# An antibody Fv against a DUF721 domain-containing protein

Our target was a DUF721 domain-containing protein from a Candidatus Saccharibacteria bacterium.

Target sequence: MQSLQDIMGNRNFDEPVEVTVIKDFVRKQFQMDVGVYLQTHSITITTPSSGLAGSLRPLLHKLKKELKTEKKLFIRIG

Starting Fv, numbered sequentially along each chain: VH: EVQLVESGGGLVQPGGSLRLSCAASGFTLRDYTMHWVRQAPGKGLEWVASINVKSDWFYYADSVKGRFTISADTSKNTAYLQMNSLRAEDTAVYYCARQEKGSFAYWGQGTLVTVSS VL: DIQMTQSPSSLSASVGDRVTITCRASQRDTRNLRVAWYQQKPGKAPKLLIYSDDKLQSGVPSRFSGSRSGTDFTLTISSLQPEDFATYYCQQIGRTSPITFGQGTKVEIK

Modelled complex:
Amino acid sequence: MQSLQDIMGNRNFDEPVEVTVIKDFVRKQFQMDVGVYLQTHSITITTPSSGLAGSLRPLLHKLKKELKTEKKLFIRIG
Amino acid sequence: EVQLVESGGGLVQPGGSLRLSCAASGFTLRDYTMHWVRQAPGKGLEWVASINVKSDWFYYADSVKGRFTISADTSKNTAYLQMNSLRAEDTAVYYCARQEKGSFAYWGQGTLVTVSS
Amino acid sequence: DIQMTQSPSSLSASVGDRVTITCRASQRDTRNLRVAWYQQKPGKAPKLLIYSDDKLQSGVPSRFSGSRSGTDFTLTISSLQPEDFATYYCQQIGRTSPITFGQGTKVEIK
């Protein structure tokens, strides 16, 4: 049985929270994966799918609320 | 044995470009968060960029945004830092490091980048 | 962004002295913040001493310890040895902030 401390420690430090929230959001809504580029004042979500990019764009306001962030959100195909 | 070996440093003029390499051995690079950290002569440590190939995310310090690109080639077990539009303040020893339990337990020996006329 | 203000910037000490170095986080809520401590000698890469605030890295002597109180994070060397004269850096890794380092503390022989 894995210790609870190992599980919590690993999750707490291995991934920026923005990455977790974005990937969970896209997976729940579209069952797809995206890439994430983080910078101090912006976040760019990347996908090779123009269909996903188009479907995600009108939802960015909802995603920004879930992130609780002041960073600007962008989508890039590629 | 975990090893990280940086290469690609050298002397370059302002506005120039360099690509640094971090060759990893003893572990599979795609499974770990990898970092570039730099240290200007006589100065402290500055985090530059991070990559996690498996989880497909990238993070950049504000000081290098738009100029530097972190990447990896998993077939070569190597991370890269593409540095464009270099400035004098980019002069530093550049280290790569592997994250473990939130900290940088493994470091390379560094490669020197000098940006000078 | 979370700034880590490290103090003192330098200190002189003798072998056997107890040495304390402090980093203060600029953010009051530190629940998602952890601190690591590194030792660096001239011409060498940093060496991890303490991770996750107070956990000793494998192979590091037990005279090194870490602690936290509020926004203050402390590295203590209980009995300074000749090989401990070096520069020490704190580092924070916060899930909501870029990674930042303190500016360093140089420990010199008195």

Nothing was measured in a lab: every structure was predicted, and every effect was judged from those predictions.

## CDR-H2 and CDR-L3

We began with heavy D56F. In CDR-H2, Asp56 lay against target Gly35 and made a backbone hydrogen bond with target Val36. Computed binding held level, so the starting design remained our reference, the design to beat. Phenylalanine kept the same contacts, suggesting that the backbone mattered more here than the side chain.

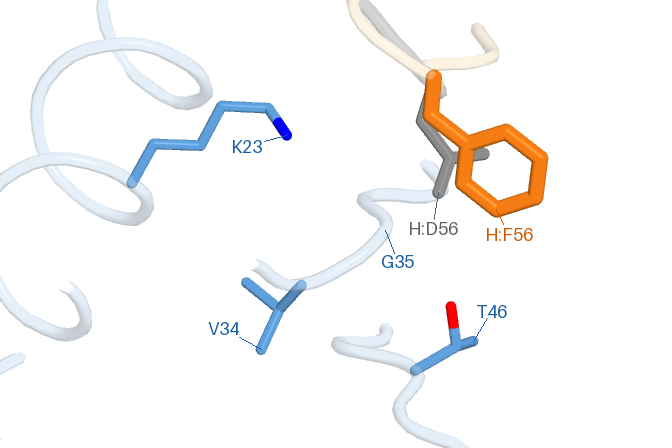
Heavy D56F, with the old side chain in gray, the new one in orange, and target Lys23, Val34, Gly35 and Thr46 in blue. Dashes in these pictures mark polar contacts in a single prediction; the text follows the consensus of the predictions, so the two can differ.

Light G94H replaced a CDR-L3 glycine that had no lasting contact with the target. Predicted affinity was essentially unchanged, and glycine stayed. Histidine found no partner either. Next door, light Arg95 lost hydrogen bonds to target Glu15 and Thr20, apparently at little cost.

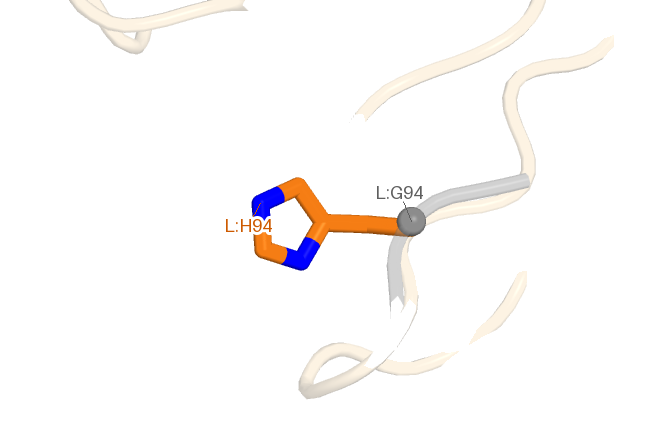
Light G94H, with no target residue near enough to draw.

Back in CDR-H2 came heavy F58Y. Phe58 paired its backbone with target Val36 and Leu38 while resting against target Tyr37. Computed binding went up, and this candidate became the reference. Tyrosine made the same contacts, so they did not explain the gain, though a more polar ring may have suited this spot along the target strand.

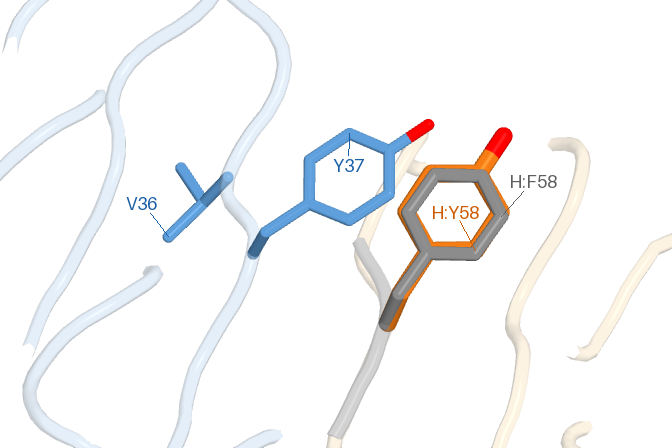
Heavy F58Y beside target Val36 and Tyr37.

## Around the target's Phe13–Pro16 loop

Heavy D31S changed a CDR-H1 aspartate that made no steady target contact. There was neither a predicted gain nor a loss, and the reference stood. Serine was equally uninvolved.

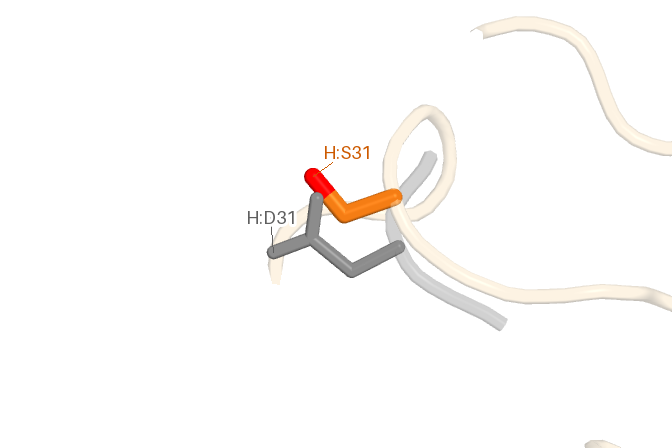
Heavy D31S, with no target residue within drawing range.

The next candidate carried heavy S55D, at a CDR-H2 serine whose backbone hydrogen-bonded to target Lys23. The modelled interaction got weaker, so serine stayed. Aspartate preserved that bond but placed a negative charge near target Glu15. Repulsion probably outweighed the new hydrogen bonds from heavy Gln99 and Gly102 to target Asp14.

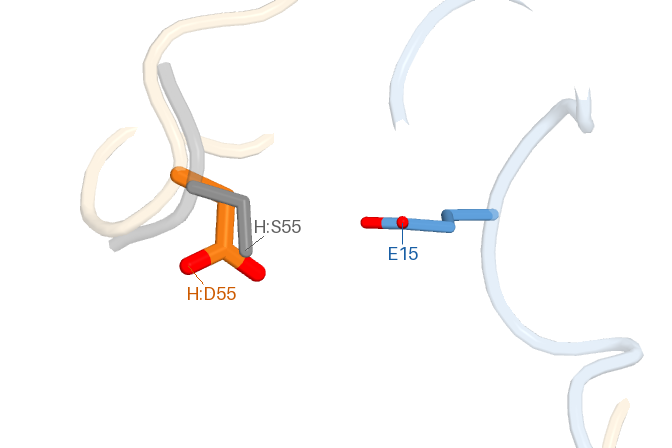
Heavy S55D near target Glu15.

Light I93V and G94I arrived together, at CDR-L3 positions that only grazed target Phe13. Predicted affinity hardly moved, and neither was kept. Val93 settled against Phe13 while Ile94 still just brushed it, and heavy Gln99 and Gly102 gained hydrogen bonds to target Asp14. Notice that extra contacts did not by themselves make a better design.

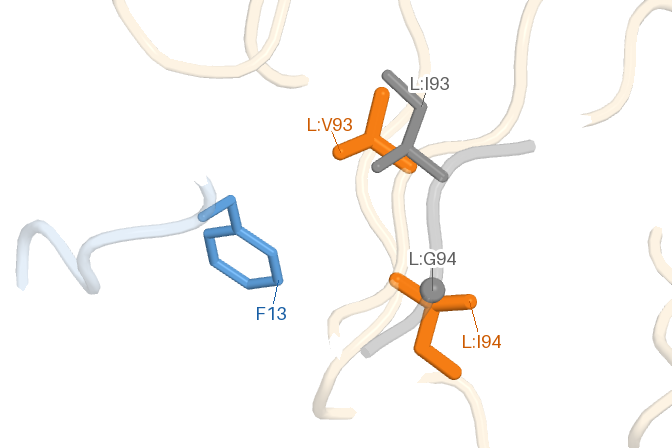
Light I93V and G94I with target Phe13.

Another pair combined heavy Y59F with light L33N. Heavy Tyr59 leaned on target Pro16 and Leu38, while light Leu33, in CDR-L1, skimmed target Phe13. The result was a predicted loss, and both were dropped. The new residues kept those contacts, but light Arg95 let go of target Phe13, Glu15's backbone and Thr20, despite some new contacts elsewhere. Either the missing hydroxyl or the more polar light-chain residue could have been responsible; this candidate could not separate them.

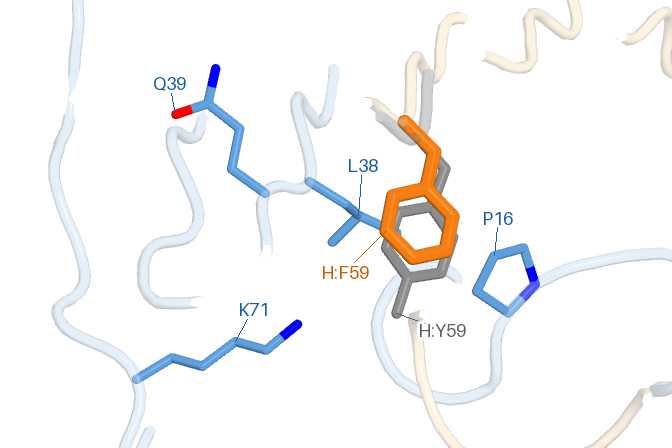
Heavy Y59F among target Pro16, Leu38, Gln39 and Lys71.

Then came heavy D56N with light S97Y. Heavy Asp56 still met target Gly35 and Val36, whereas light Ser97, in CDR-L3, had no regular target partner. Together they were predicted to stabilize the complex, and both entered the reference.

Asn56 behaved as aspartate had. Tyr97, however, reached target Pro16 and hydrogen-bonded to the backbone of target Asp14. Heavy Thr33 and Tyr59 gained hydrogen bonds to target Asp14 and Glu18, respectively, while light Arg34 and Arg95 left target Phe13. The tyrosine's reach offered a plausible explanation, but the credit belonged to the pair.

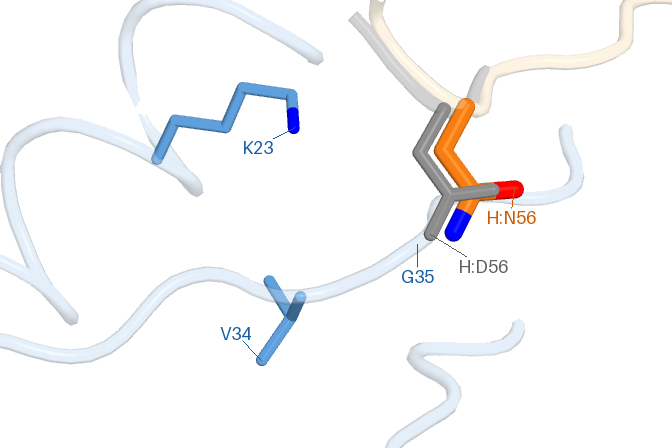
Heavy D56N beside target Lys23, Val34 and Gly35.

## The centre of the interface and its light-chain flank

Heavy W57F exchanged one aromatic for another in CDR-H2, where Trp57 nestled among target Glu15, Pro16, Val19 and Val36. Computed binding went down sharply, and tryptophan stayed. The complex could no longer be modelled reliably, so we had no new contacts to read. Presumably the smaller ring could not fill a site where the target's loop, helix and strand met.

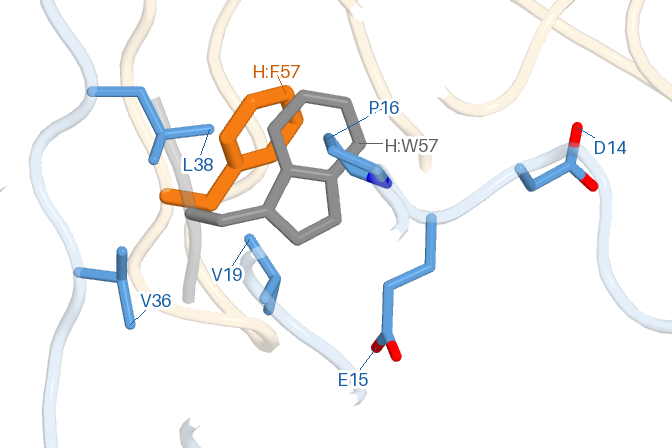
Heavy W57F with target Asp14, Glu15, Pro16, Val19, Val36 and Leu38.

Light Y51G removed a framework ring with no persistent target contact. The modelled interaction was about as strong as before, leaving the reference in place. Glycine made no contact either, and light Arg95 merely stopped leaning on target Glu15.

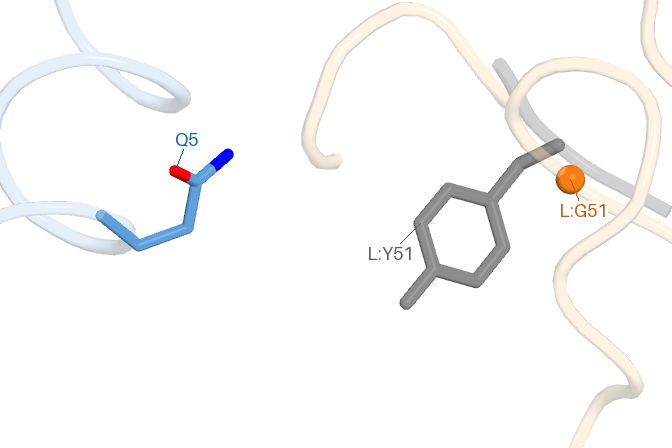
Light Y51G with target Gln5.

In CDR-L3, light R95W replaced an arginine that rested on target Glu15 and hydrogen-bonded to target Thr20 and the backbones of Glu15 and Val17. Predicted affinity decreased steeply, so arginine was retained. Tryptophan lay against target Arg11, Phe13 and Val17, but kept only the backbone bond to Val17. Heavy Thr33 and light Tyr97 also lost their bonds to target Asp14. Aromatic bulk seemed a poor replacement for this polar network.

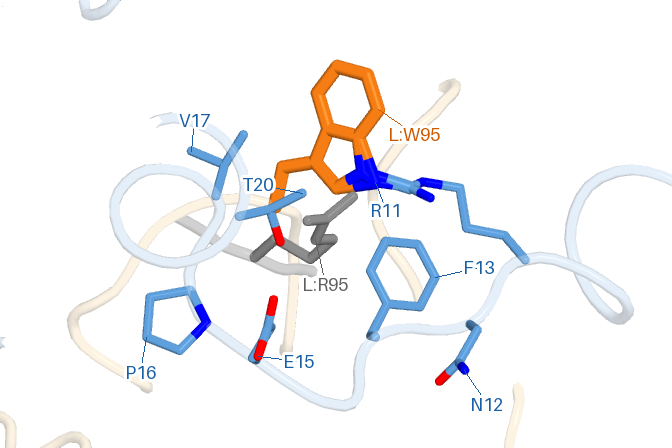
Light R95W among target Arg11, Asn12, Phe13, Glu15, Pro16, Val17 and Thr20.

Light G94I then returned on its own, at a glycine in glancing contact with target Phe13. It was predicted to destabilize the complex and was not adopted. Isoleucine found no steady contact, light Tyr97 lost its hydrogen bond to target Asp14, and heavy Thr33 and Tyr59 lost some packing. Recall that larger residues had been tolerated here earlier, including isoleucine alongside light Val93. Perhaps glycine's small size or flexibility mattered only once the loop had Tyr97 to position.

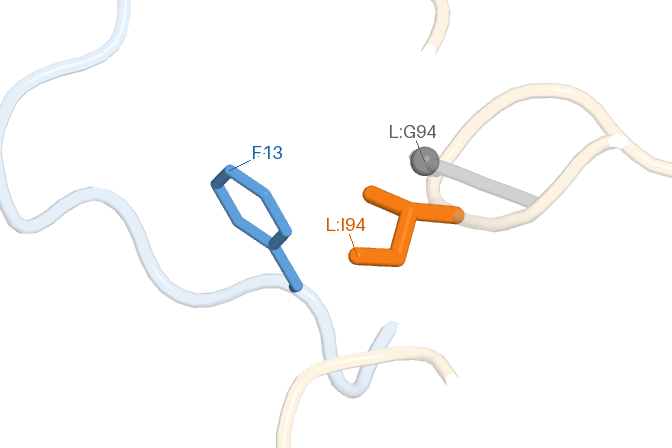
Light G94I near target Phe13, with the old binder laid onto the new pose.

Light S52R lengthened a CDR-L2 residue that had not engaged the target. Computed binding stayed about the same, and the reference was unchanged. Arginine reached target Phe13, while light Arg95 lost its packing against target Glu15. Again, touching Phe13 seemed to offer little in itself.

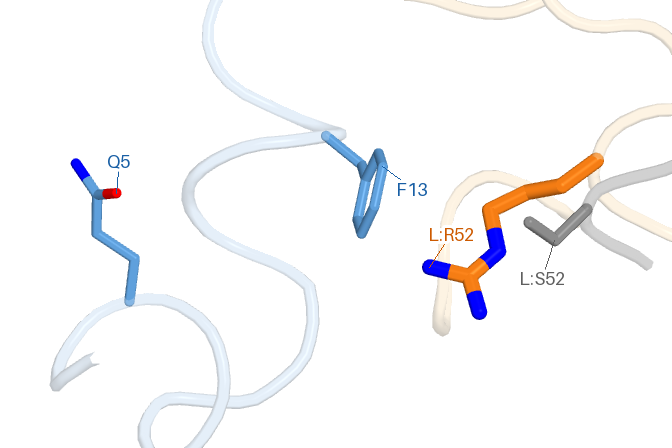
Light S52R with target Gln5 and Phe13.

## Target Asp14 and the paired strand

Heavy Q99N shortened a CDR-H3 glutamine that both touched and hydrogen-bonded to target Asp14. Predicted affinity increased, giving us a new reference. Asparagine stayed against Asp14 without the hydrogen bond, and heavy Lys101 and light Arg95 now contacted target Phe13. The shorter amide may have let the whole target loop seat more comfortably.

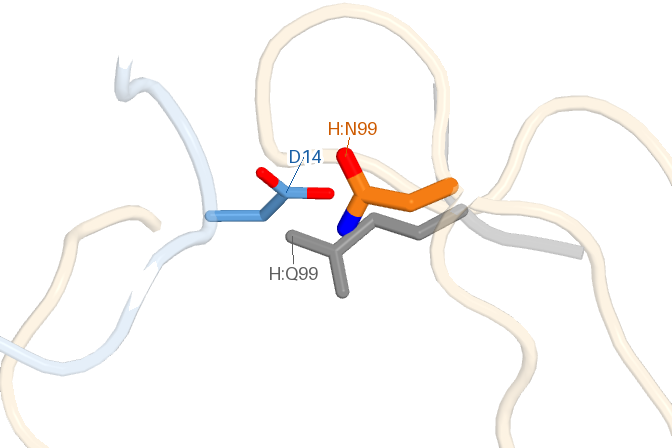
Heavy Q99N beside target Asp14.

Heavy N56M revisited CDR-H2, where Asn56 sat against target Gly35 and paired with the backbone of target Val36. No real change in binding was predicted, and asparagine stayed. Methionine shifted to target Asp33, and heavy Trp57 lost contact with target Val36, but the backbone bond survived, as it had with every residue tried here.

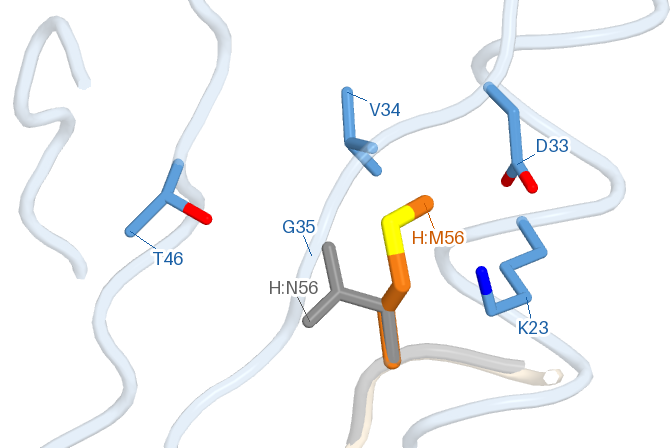
Heavy N56M with target Lys23, Asp33, Val34, Gly35 and Thr46.

Light Y97F removed the hydroxyl from the tyrosine that covered target Pro16 and bonded to the backbone of target Asp14. The predicted loss was large, and tyrosine was kept. Phenylalanine still covered Pro16 but could not make the bond. Heavy Thr33 and Asn99 rearranged their contacts with Asp14, and light Ile93 replaced heavy Lys101 at target Phe13. Since only the hydroxyl differed, it most likely anchored this loop.

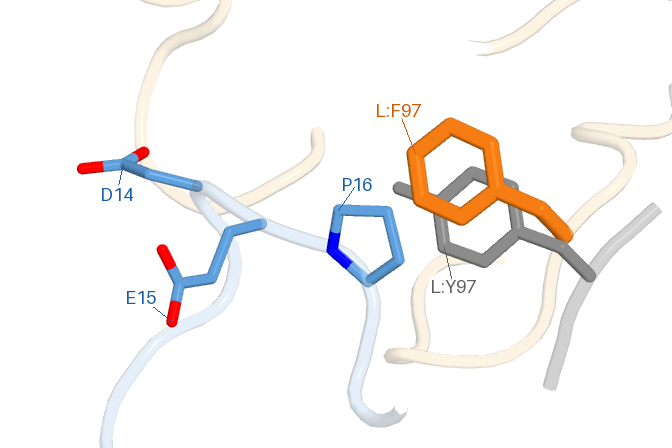
Light Y97F beside target Asp14, Glu15 and Pro16.

## The whole interface

The best design carried heavy D56N, F58Y and Q99N, plus light S97Y. Its modelled interaction was far stronger than the starting design's, and its interface was predicted with confidence.

Final Fv: VH: EVQLVESGGGLVQPGGSLRLSCAASGFTLRDYTMHWVRQAPGKGLEWVASINVKSNWYYYADSVKGRFTISADTSKNTAYLQMNSLRAEDTAVYYCARNEKGSFAYWGQGTLVTVSS VL: DIQMTQSPSSLSASVGDRVTITCRASQRDTRNLRVAWYQQKPGKAPKLLIYSDDKLQSGVPSRFSGSRSGTDFTLTISSLQPEDFATYYCQQIGRTYPITFGQGTKVEIK

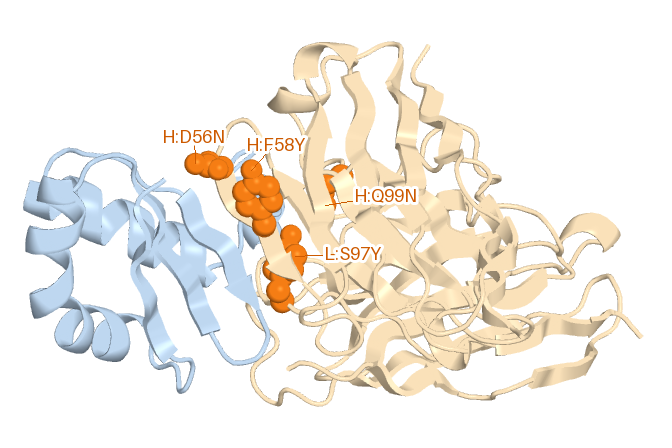
The final complex, with the target in pale blue, the binder in pale orange, and side chains that differ from the start as orange spheres.

So what did this target want? Along its strand, the predictions favored backbone pairing from heavy positions 56, 58 and 60 to target Val36 and Leu38. Heavy 56 accepted varied side chains, heavy 58 did better with tyrosine than phenylalanine, and heavy 57 appeared to need tryptophan's large ring. Heavy Tyr59 ended up hydrogen-bonded to target Glu18 and Lys71, though it was never changed alone.

Along the target's loop, the predictions favored well-placed polar groups: arginine at light 95, tyrosine with its hydroxyl at light 97, and the shorter asparagine at heavy 99. They argued against phenylalanine at heavy 57 or light 97, tryptophan at light 95, a negative charge at heavy 55, and isoleucine at light 94 once light Tyr97 was present. Extra contact with target Phe13 was no dependable route to a predicted gain.